# Fitting a minibinder to the edge of OsmC

The surface this binder covers is a patch of neighboring beta strands, an adjoining loop and the tail of the target chain. It mixes greasy side chains, charged groups and exposed backbone. The target is the bacterial osmotically inducible protein OsmC, and the binder is a 64-residue miniprotein with three helices.

Target sequence: MTDYTWTVRVERVGEQEAKVFSRNHVFVVGEQASFRETDPHPSAVEYLLGALGGDLLRGFQIQAARQRVAVDALEVMLSGRLNNPLSHLGVVGEAGHPGLESIQGTFYVSADADRSALEEMWRAALERSPLFNTLRRSVELSLELRVML

Starting binder: MTLEEKAREFVKDESNSEVERIIAILESQQKYYEEQGINNPPYKRVVEKIRLLKKALDERKRQQ

Every structure here is a computational prediction, and every outcome is calculated from the modelled interface rather than measured. Each mutant is built from the best design so far, the incumbent, and compared with it. Residues numbered 70 and above belong to the target.

## Around the target's Asp72 and tail

The binder's Leu26, on helix 2, grazes the target's Ala73, Ser110 and Met148, while Pro42, on helix 3, rests against Asp72. Suppose we swap leucine 26 to histidine and proline 42 to histidine. Is binding predicted to drop?

Prediction: Yes, it drops. His26 settles against the same residues and hydrogen-bonds to Ser110, and His42 moves onto Ala70. However, the binder's Gln29 leaves Ala73 and Tyr33 loses its hydrogen bond to the Asp72 backbone, which may outweigh the gains.

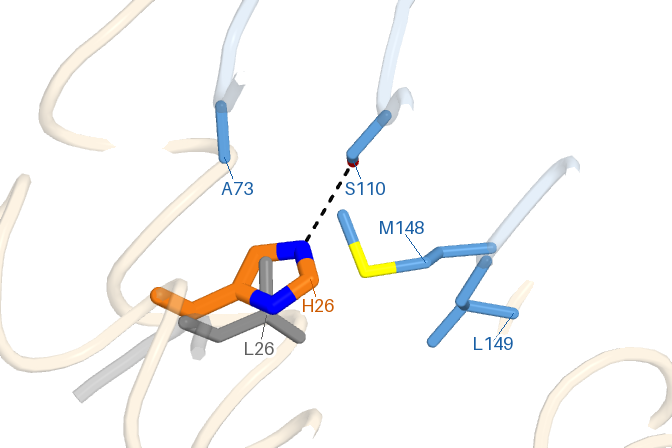
Leucine 26 to histidine, with the old side chain gray, the new one orange, and the target's Ala73, Ser110, Met148 and Leu149 blue. The close-ups each come from a single predicted structure, whose polar contacts are dashed; only those that persist from model to model count as bonds in the text.

Gln29, on helix 2, lies against Ala73, and Pro42 against Asp72. Which way does binding move with glutamine 29 to glycine and proline 42 to aspartate?

Prediction: Sharply downward. Gly29 makes no lasting contact, Asp42 only brushes Ala70 and Asp72, and the binder's Ile22, Tyr33 and Arg45 lose contacts too. Glycine may loosen the helix, and aspartate may repel Asp72.

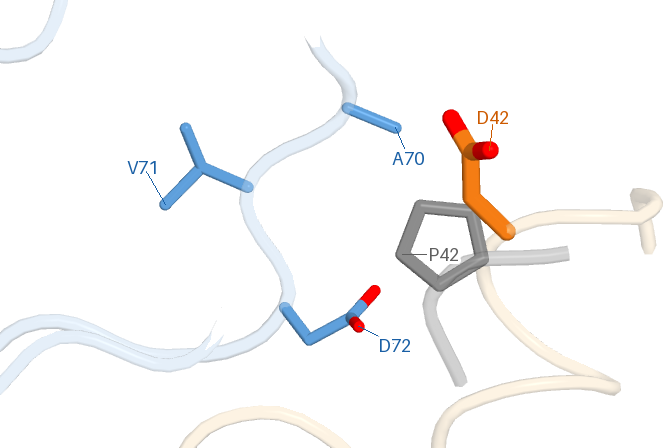
Proline 42 to aspartate, beside the target's Ala70, Val71 and Asp72.

Leu3, on helix 1, leans on the target's terminal Leu149, and Tyr33 bonds to the Asp72 backbone. Is a mutant with leucine 3 to tyrosine and tyrosine 33 to methionine at least as good as the incumbent?

Prediction: No, it falls far short. Tyr3 skims Asp112 and Leu149, Met33 has no stable partner, and Pro42 slips off Asp72. Both ends of the interface seem to loosen, so either swap could be responsible.

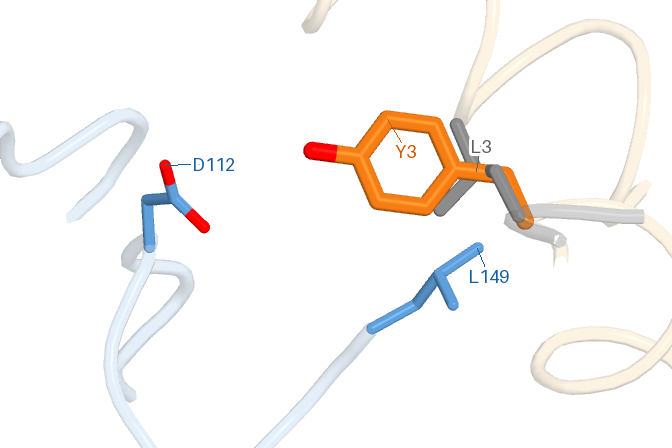
Leucine 3 to tyrosine, near the target's Asp112 and Leu149.

Leu26 has only a light touch on Ala73, Ser110 and Met148. If we swap leucine 26 to histidine alone, is binding expected to fall?

Prediction: No, it stays about level, and the starting design remains the incumbent. His26 hydrogen-bonds to Ser110 and presses against it and Met148, perhaps just repaying the cost of burying a polar ring. The earlier paired loss therefore seems to involve His42.

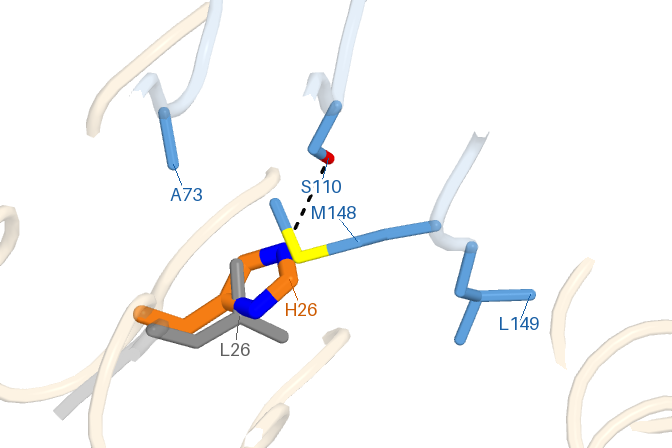
Leucine 26 to histidine, among the target's Ala73, Ser110, Met148 and Leu149.

Ala7, on helix 1, sits against Leu149. Arg45, on helix 3, lies along Asp72 and forms a salt bridge, a pairing of opposite charges, with it. Where does binding go with alanine 7 to leucine and arginine 45 to alanine?

Prediction: Steeply downward, and the binder cannot be placed reliably on the target. Losing the bridge and crowding Leu149 are both plausible causes.

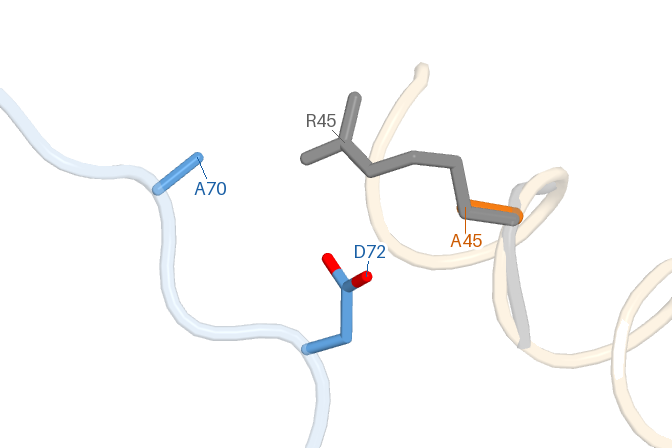
Arginine 45 to alanine, overlaid on the incumbent's pose near the target's Ala70 and Asp72.

## The target's C-terminal stretch

Glu18, on helix 2, forms a salt bridge with the target's Arg146. We want to at least match the incumbent. Does glutamate 18 to phenylalanine clear that bar?

Prediction: No, it falls short. Phe18 lies against Tyr108 and Arg146, but the bridge is gone, as are the holds of Tyr33 and Pro42 on Asp72. Nonpolar contact appears to be a poor substitute for charge pairing here.

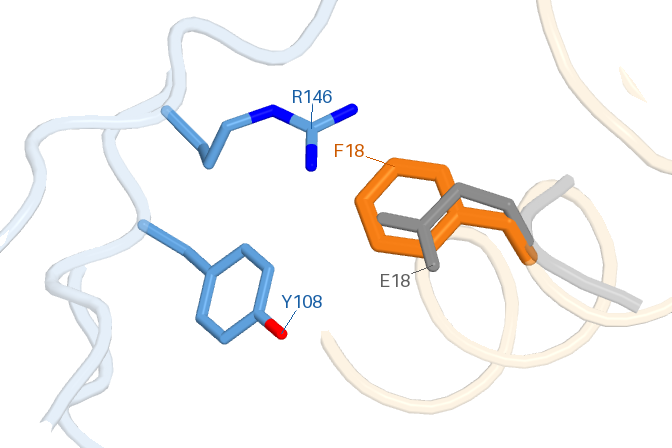
Glutamate 18 to phenylalanine, with the target's Tyr108 and Arg146.

Phe10, on helix 1, rests on Met148. Assume we swap phenylalanine 10 to glutamine. Does predicted binding weaken?

Prediction: No, it strengthens, and this mutant becomes the incumbent. Gln10 still meets Met148 and adds hydrogen bonds to the backbone of Val147 and Leu149. Its amide can satisfy exposed backbone as a phenyl ring cannot, which probably outweighs the contacts lost by Ile22 at Tyr108 and by Tyr33 and Pro42 at Asp72.

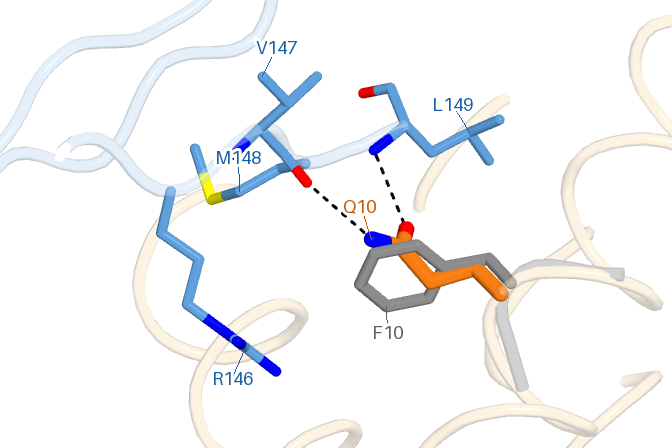
Phenylalanine 10 to glutamine, along the target's Arg146, Val147, Met148 and Leu149.

## Binder helix 3 and its neighbors

With Gln10 in place, Pro42 only brushes Asp72. In which direction does proline 42 to histidine shift binding?

Prediction: Neither way to speak of, so the swap is not kept. His42 meets Ala70 and hydrogen-bonds to Asp72 and the Val71 backbone. These attractive-looking contacts do not explain the flat result.

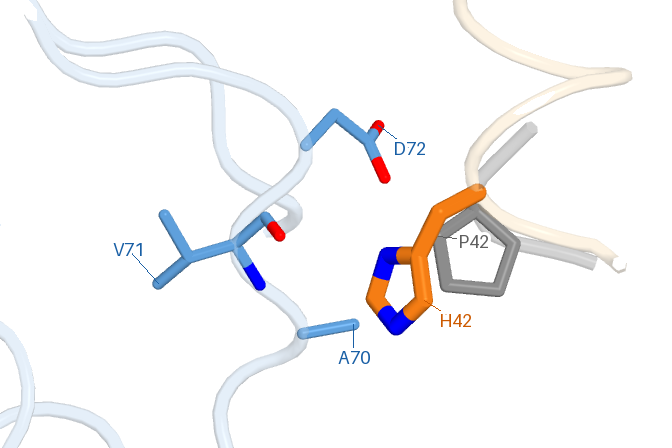
Proline 42 to histidine, beside the target's Ala70, Val71 and Asp72.

Lys6, on helix 1, just reaches Leu149, and Ile50, on helix 3, has no consistent target contact. Do lysine 6 to arginine and isoleucine 50 to valine keep pace with the incumbent?

Prediction: Yes, the mutant roughly matches it, without replacing it. Arg6 still grazes Leu149 and Val50 stays clear of the target, as one might expect of conservative swaps away from the main contacts.

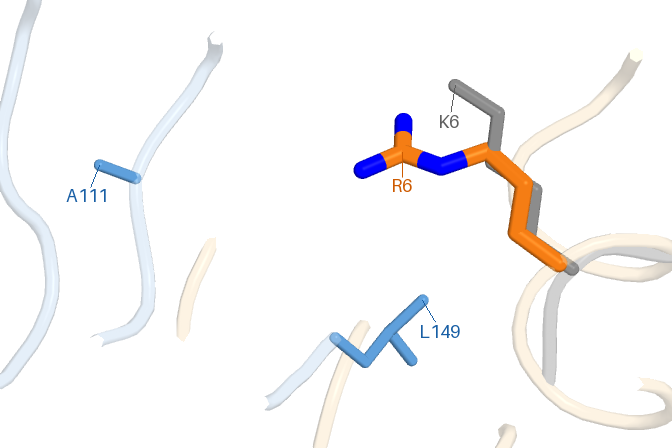
Lysine 6 to arginine, near the target's Ala111 and Leu149.

Arg45 and Lys49 both form salt bridges with Asp72. Lys49 also lies against Leu149 and hydrogen-bonds to its backbone and to Ser110. With arginine 45 to isoleucine and lysine 49 to serine, is binding predicted to drop?

Prediction: Yes, severely, and no trustworthy bound arrangement emerges. The likely reason is that these shorter, uncharged side chains leave Asp72 without its positive partners.

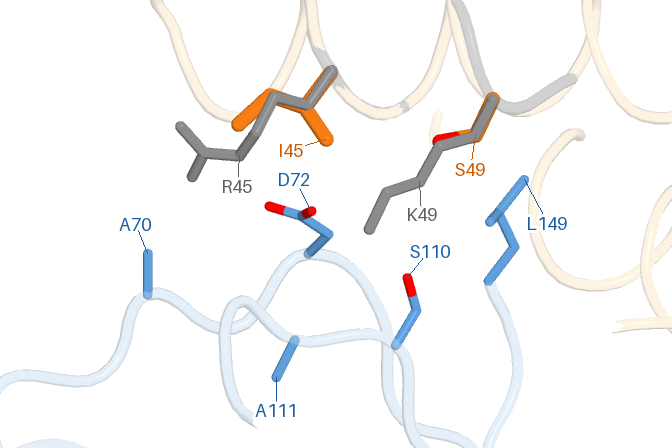
Arginine 45 to isoleucine and lysine 49 to serine, overlaid on the incumbent's pose by the target's Asp72, Ser110 and Leu149.

Next door on helix 2, Ile25 nestles among Glu75, Tyr108 and Met148, while Tyr33 now skims Asp72. Which way do isoleucine 25 to serine and tyrosine 33 to arginine take binding?

Prediction: Far downward, with the binder's placement left uncertain. Serine is probably too small and polar to fill in for isoleucine, though Arg33 may share the blame.

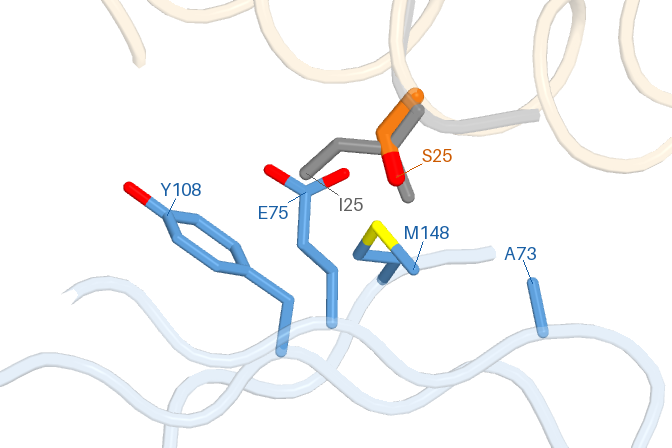
Isoleucine 25 to serine, overlaid on the incumbent's pose among the target's Ala73, Glu75, Tyr108 and Met148.

Back on helix 3, Arg45 and Lys49 pair with Asp72, and Lys49 also reaches Ser110 and Leu149. Does a mutant with arginine 45 to lysine and lysine 49 to phenylalanine measure up to the incumbent?

Prediction: No, it misses by a wide margin and finds no convincing position on the target. A positive charge at 45 is apparently not enough. Phenylalanine cannot make Lys49's polar contacts, although neither swap is tested alone.

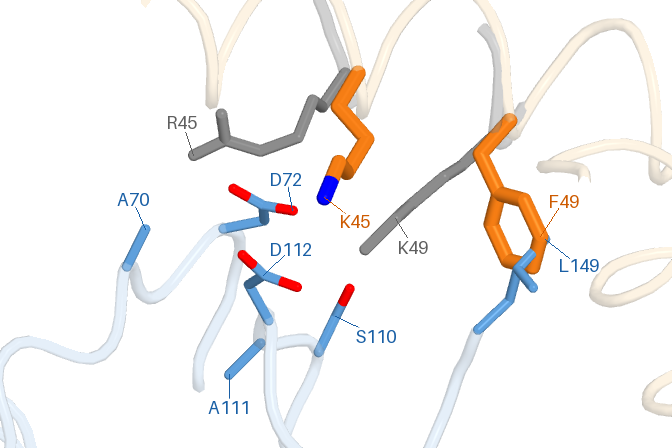
Arginine 45 to lysine and lysine 49 to phenylalanine, overlaid on the incumbent's pose by the target's Asp72, Ser110 and Leu149.

## Binder helix 2 and its flanks

Glu18 pairs with Arg146, and Leu26 lightly touches Ala73 and Ser110. Suppose we swap glutamate 18 to isoleucine and leucine 26 to glutamate. Does modelled binding decline?

Prediction: Yes, it declines. Ile18 touches Arg146 without a bridge, and Glu26 makes only glancing contacts. The binder also loses Arg21's salt bridge to Glu75 and Lys49's bond to the Leu149 backbone. Removing a paired charge and adding an unpaired one could each be costly.

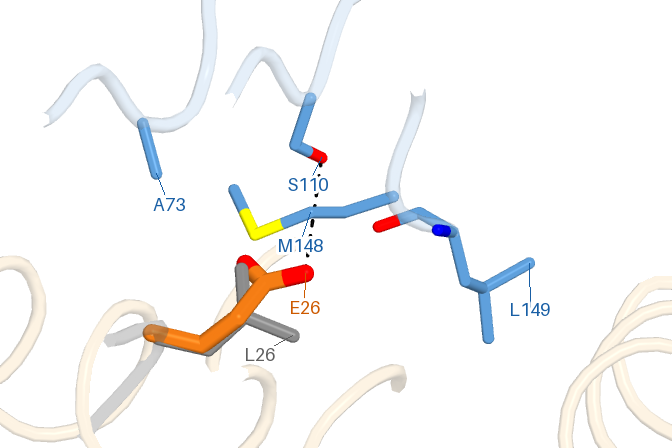
Leucine 26 to glutamate, among the target's Ala73, Ser110, Met148 and Leu149.

Tyr33 and Pro42 each make only faint contact with Asp72. How does binding shift with tyrosine 33 to tryptophan and proline 42 to histidine?

Prediction: Upward, and both swaps join Gln10 in the incumbent. Trp33 hydrogen-bonds to the Asp72 backbone, while His42 covers Ala70 and Val71 and bonds to Asp72 and the Val71 backbone. Since His42 alone is neutral, tryptophan makes the difference, possibly by working with the histidine to hold this stretch.

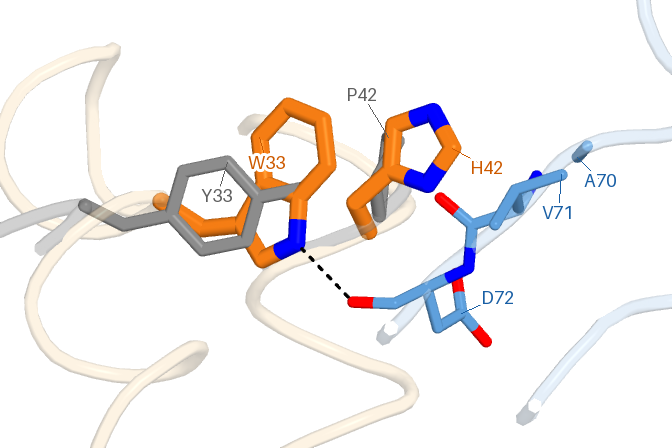
Tyrosine 33 to tryptophan and proline 42 to histidine, around the target's Ala70, Val71 and Asp72.

Ile25 still sits against Glu75, Tyr108 and Met148. Does isoleucine 25 to histidine give a binder at least as good as the incumbent?

Prediction: No, it is far worse. His25 keeps those neighbors, reaches Met77 and hydrogen-bonds to Glu75, while Arg21 comes off Tyr108. A polar ring probably suits this largely greasy spot poorly, even with an added bond.

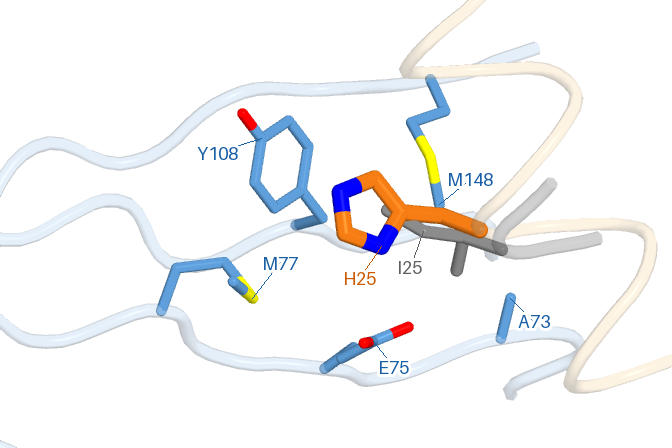
Isoleucine 25 to histidine, with the target's Glu75, Met77, Tyr108 and Met148.

Leu26 grazes Ala73 and Ser110, and nearby Ser28 has no regular partner on the target. If we swap leucine 26 to histidine and serine 28 to arginine, is binding expected to drop?

Prediction: No, it rises, and both swaps are carried forward. Arg28 forms a salt bridge with Glu75. His26 rests on Met148 and bonds to Ser110 and the Leu149 backbone, which Lys49 releases. His26 is neutral in the starting design, so the new bridge is a tempting explanation, but Arg28 is never tested alone.

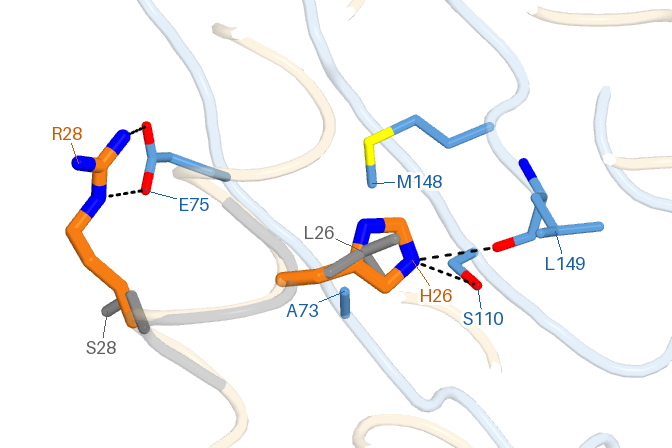
Leucine 26 to histidine and serine 28 to arginine, facing the target's Glu75, Ser110, Met148 and Leu149.

Ile25 fills the space by Glu75, Tyr108 and Met148. Which direction does binding take with isoleucine 25 to leucine?

Prediction: Downward. Leu25 touches the same residues, but a hydrogen bond from the binder's Glu18 to Tyr108 disappears. Leucine and isoleucine differ only in branching, so shape seems to matter as well as greasiness.

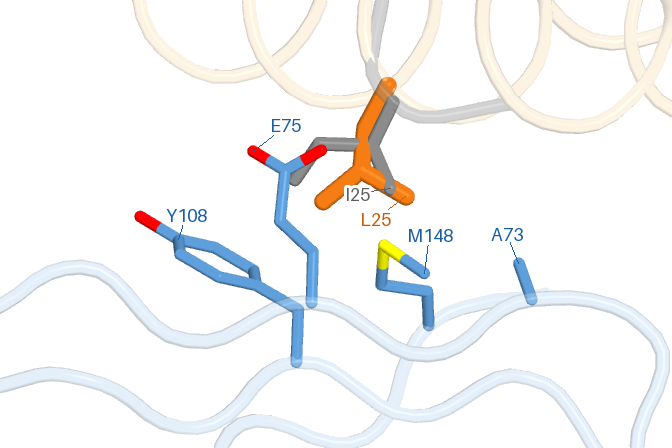
Isoleucine 25 to leucine, among the target's Ala73, Glu75, Tyr108 and Met148.

Gln10 bonds to the backbone of Val147 and Leu149 and lies against Met148 and Leu149, while Trp33 bonds to the Asp72 backbone. Can glutamine 10 to phenylalanine with tryptophan 33 to tyrosine equal the incumbent?

Prediction: No, it falls far below. Tyr33 keeps the Asp72 bond, but Phe10 retains only Met148. Glu18 loses its bond to Tyr108, and His26 cedes the Leu149 backbone to Lys49, while Ala7 gains contact with Leu149 and His26 sits closer against Ser110. Given the earlier single swap, losing Gln10's backbone bonds is probably part of the cost.

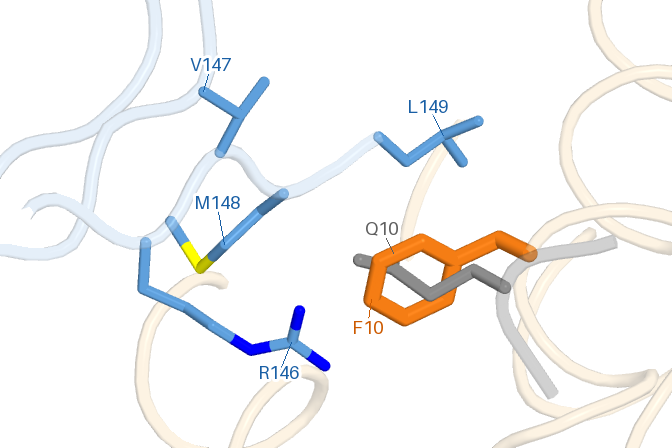
Glutamine 10 to phenylalanine, along the target's Arg146, Val147, Met148 and Leu149.

## The whole interface

The best design carries Gln10, His26, Arg28, Trp33 and His42. It is predicted to bind far better than the starting design, and its interface is modelled with confidence.

Final binder: MTLEEKAREQVKDESNSEVERIIAIHERQQKYWEEQGINNPHYKRVVEKIRLLKKALDERKRQQ

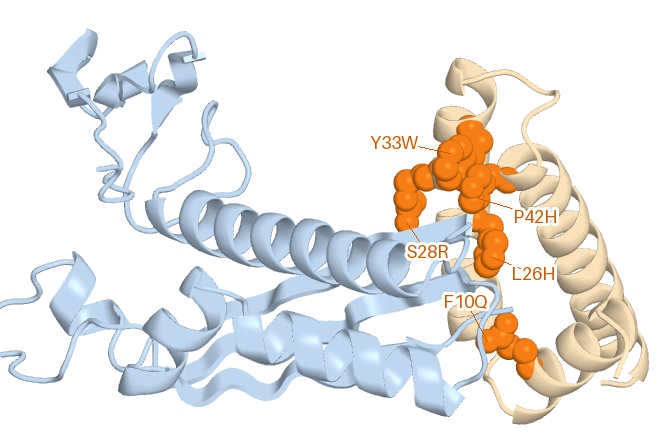
The final complex, with the target pale blue, the binder pale orange and the side chains that differ from the start as orange spheres.

The predictions favor a well-fitted nonpolar center surrounded by polar partners. At binder position 25, isoleucine suits the target's Tyr108 and Met148 better than leucine or histidine does. Exposed target backbone is best met by hydrogen-bonding side chains: glutamine at 10 for Val147 and Leu149, and tryptophan at 33 together with histidine at 42 for Val71 and Asp72.

They also favor answering the target's charges, with glutamate at 18 for Arg146, arginine at 45 and lysine at 49 for Asp72, and arginine at 28 for Glu75, accompanied by histidine at 26 against Ser110. Much of that evidence comes from paired swaps, so individual shares are uncertain. The predictions argue against stripping the positive charges from helix 3, trading Glu18 for a greasy residue or making position 25 polar and, more tentatively, against acids at 26 or 42 and glycine at 29.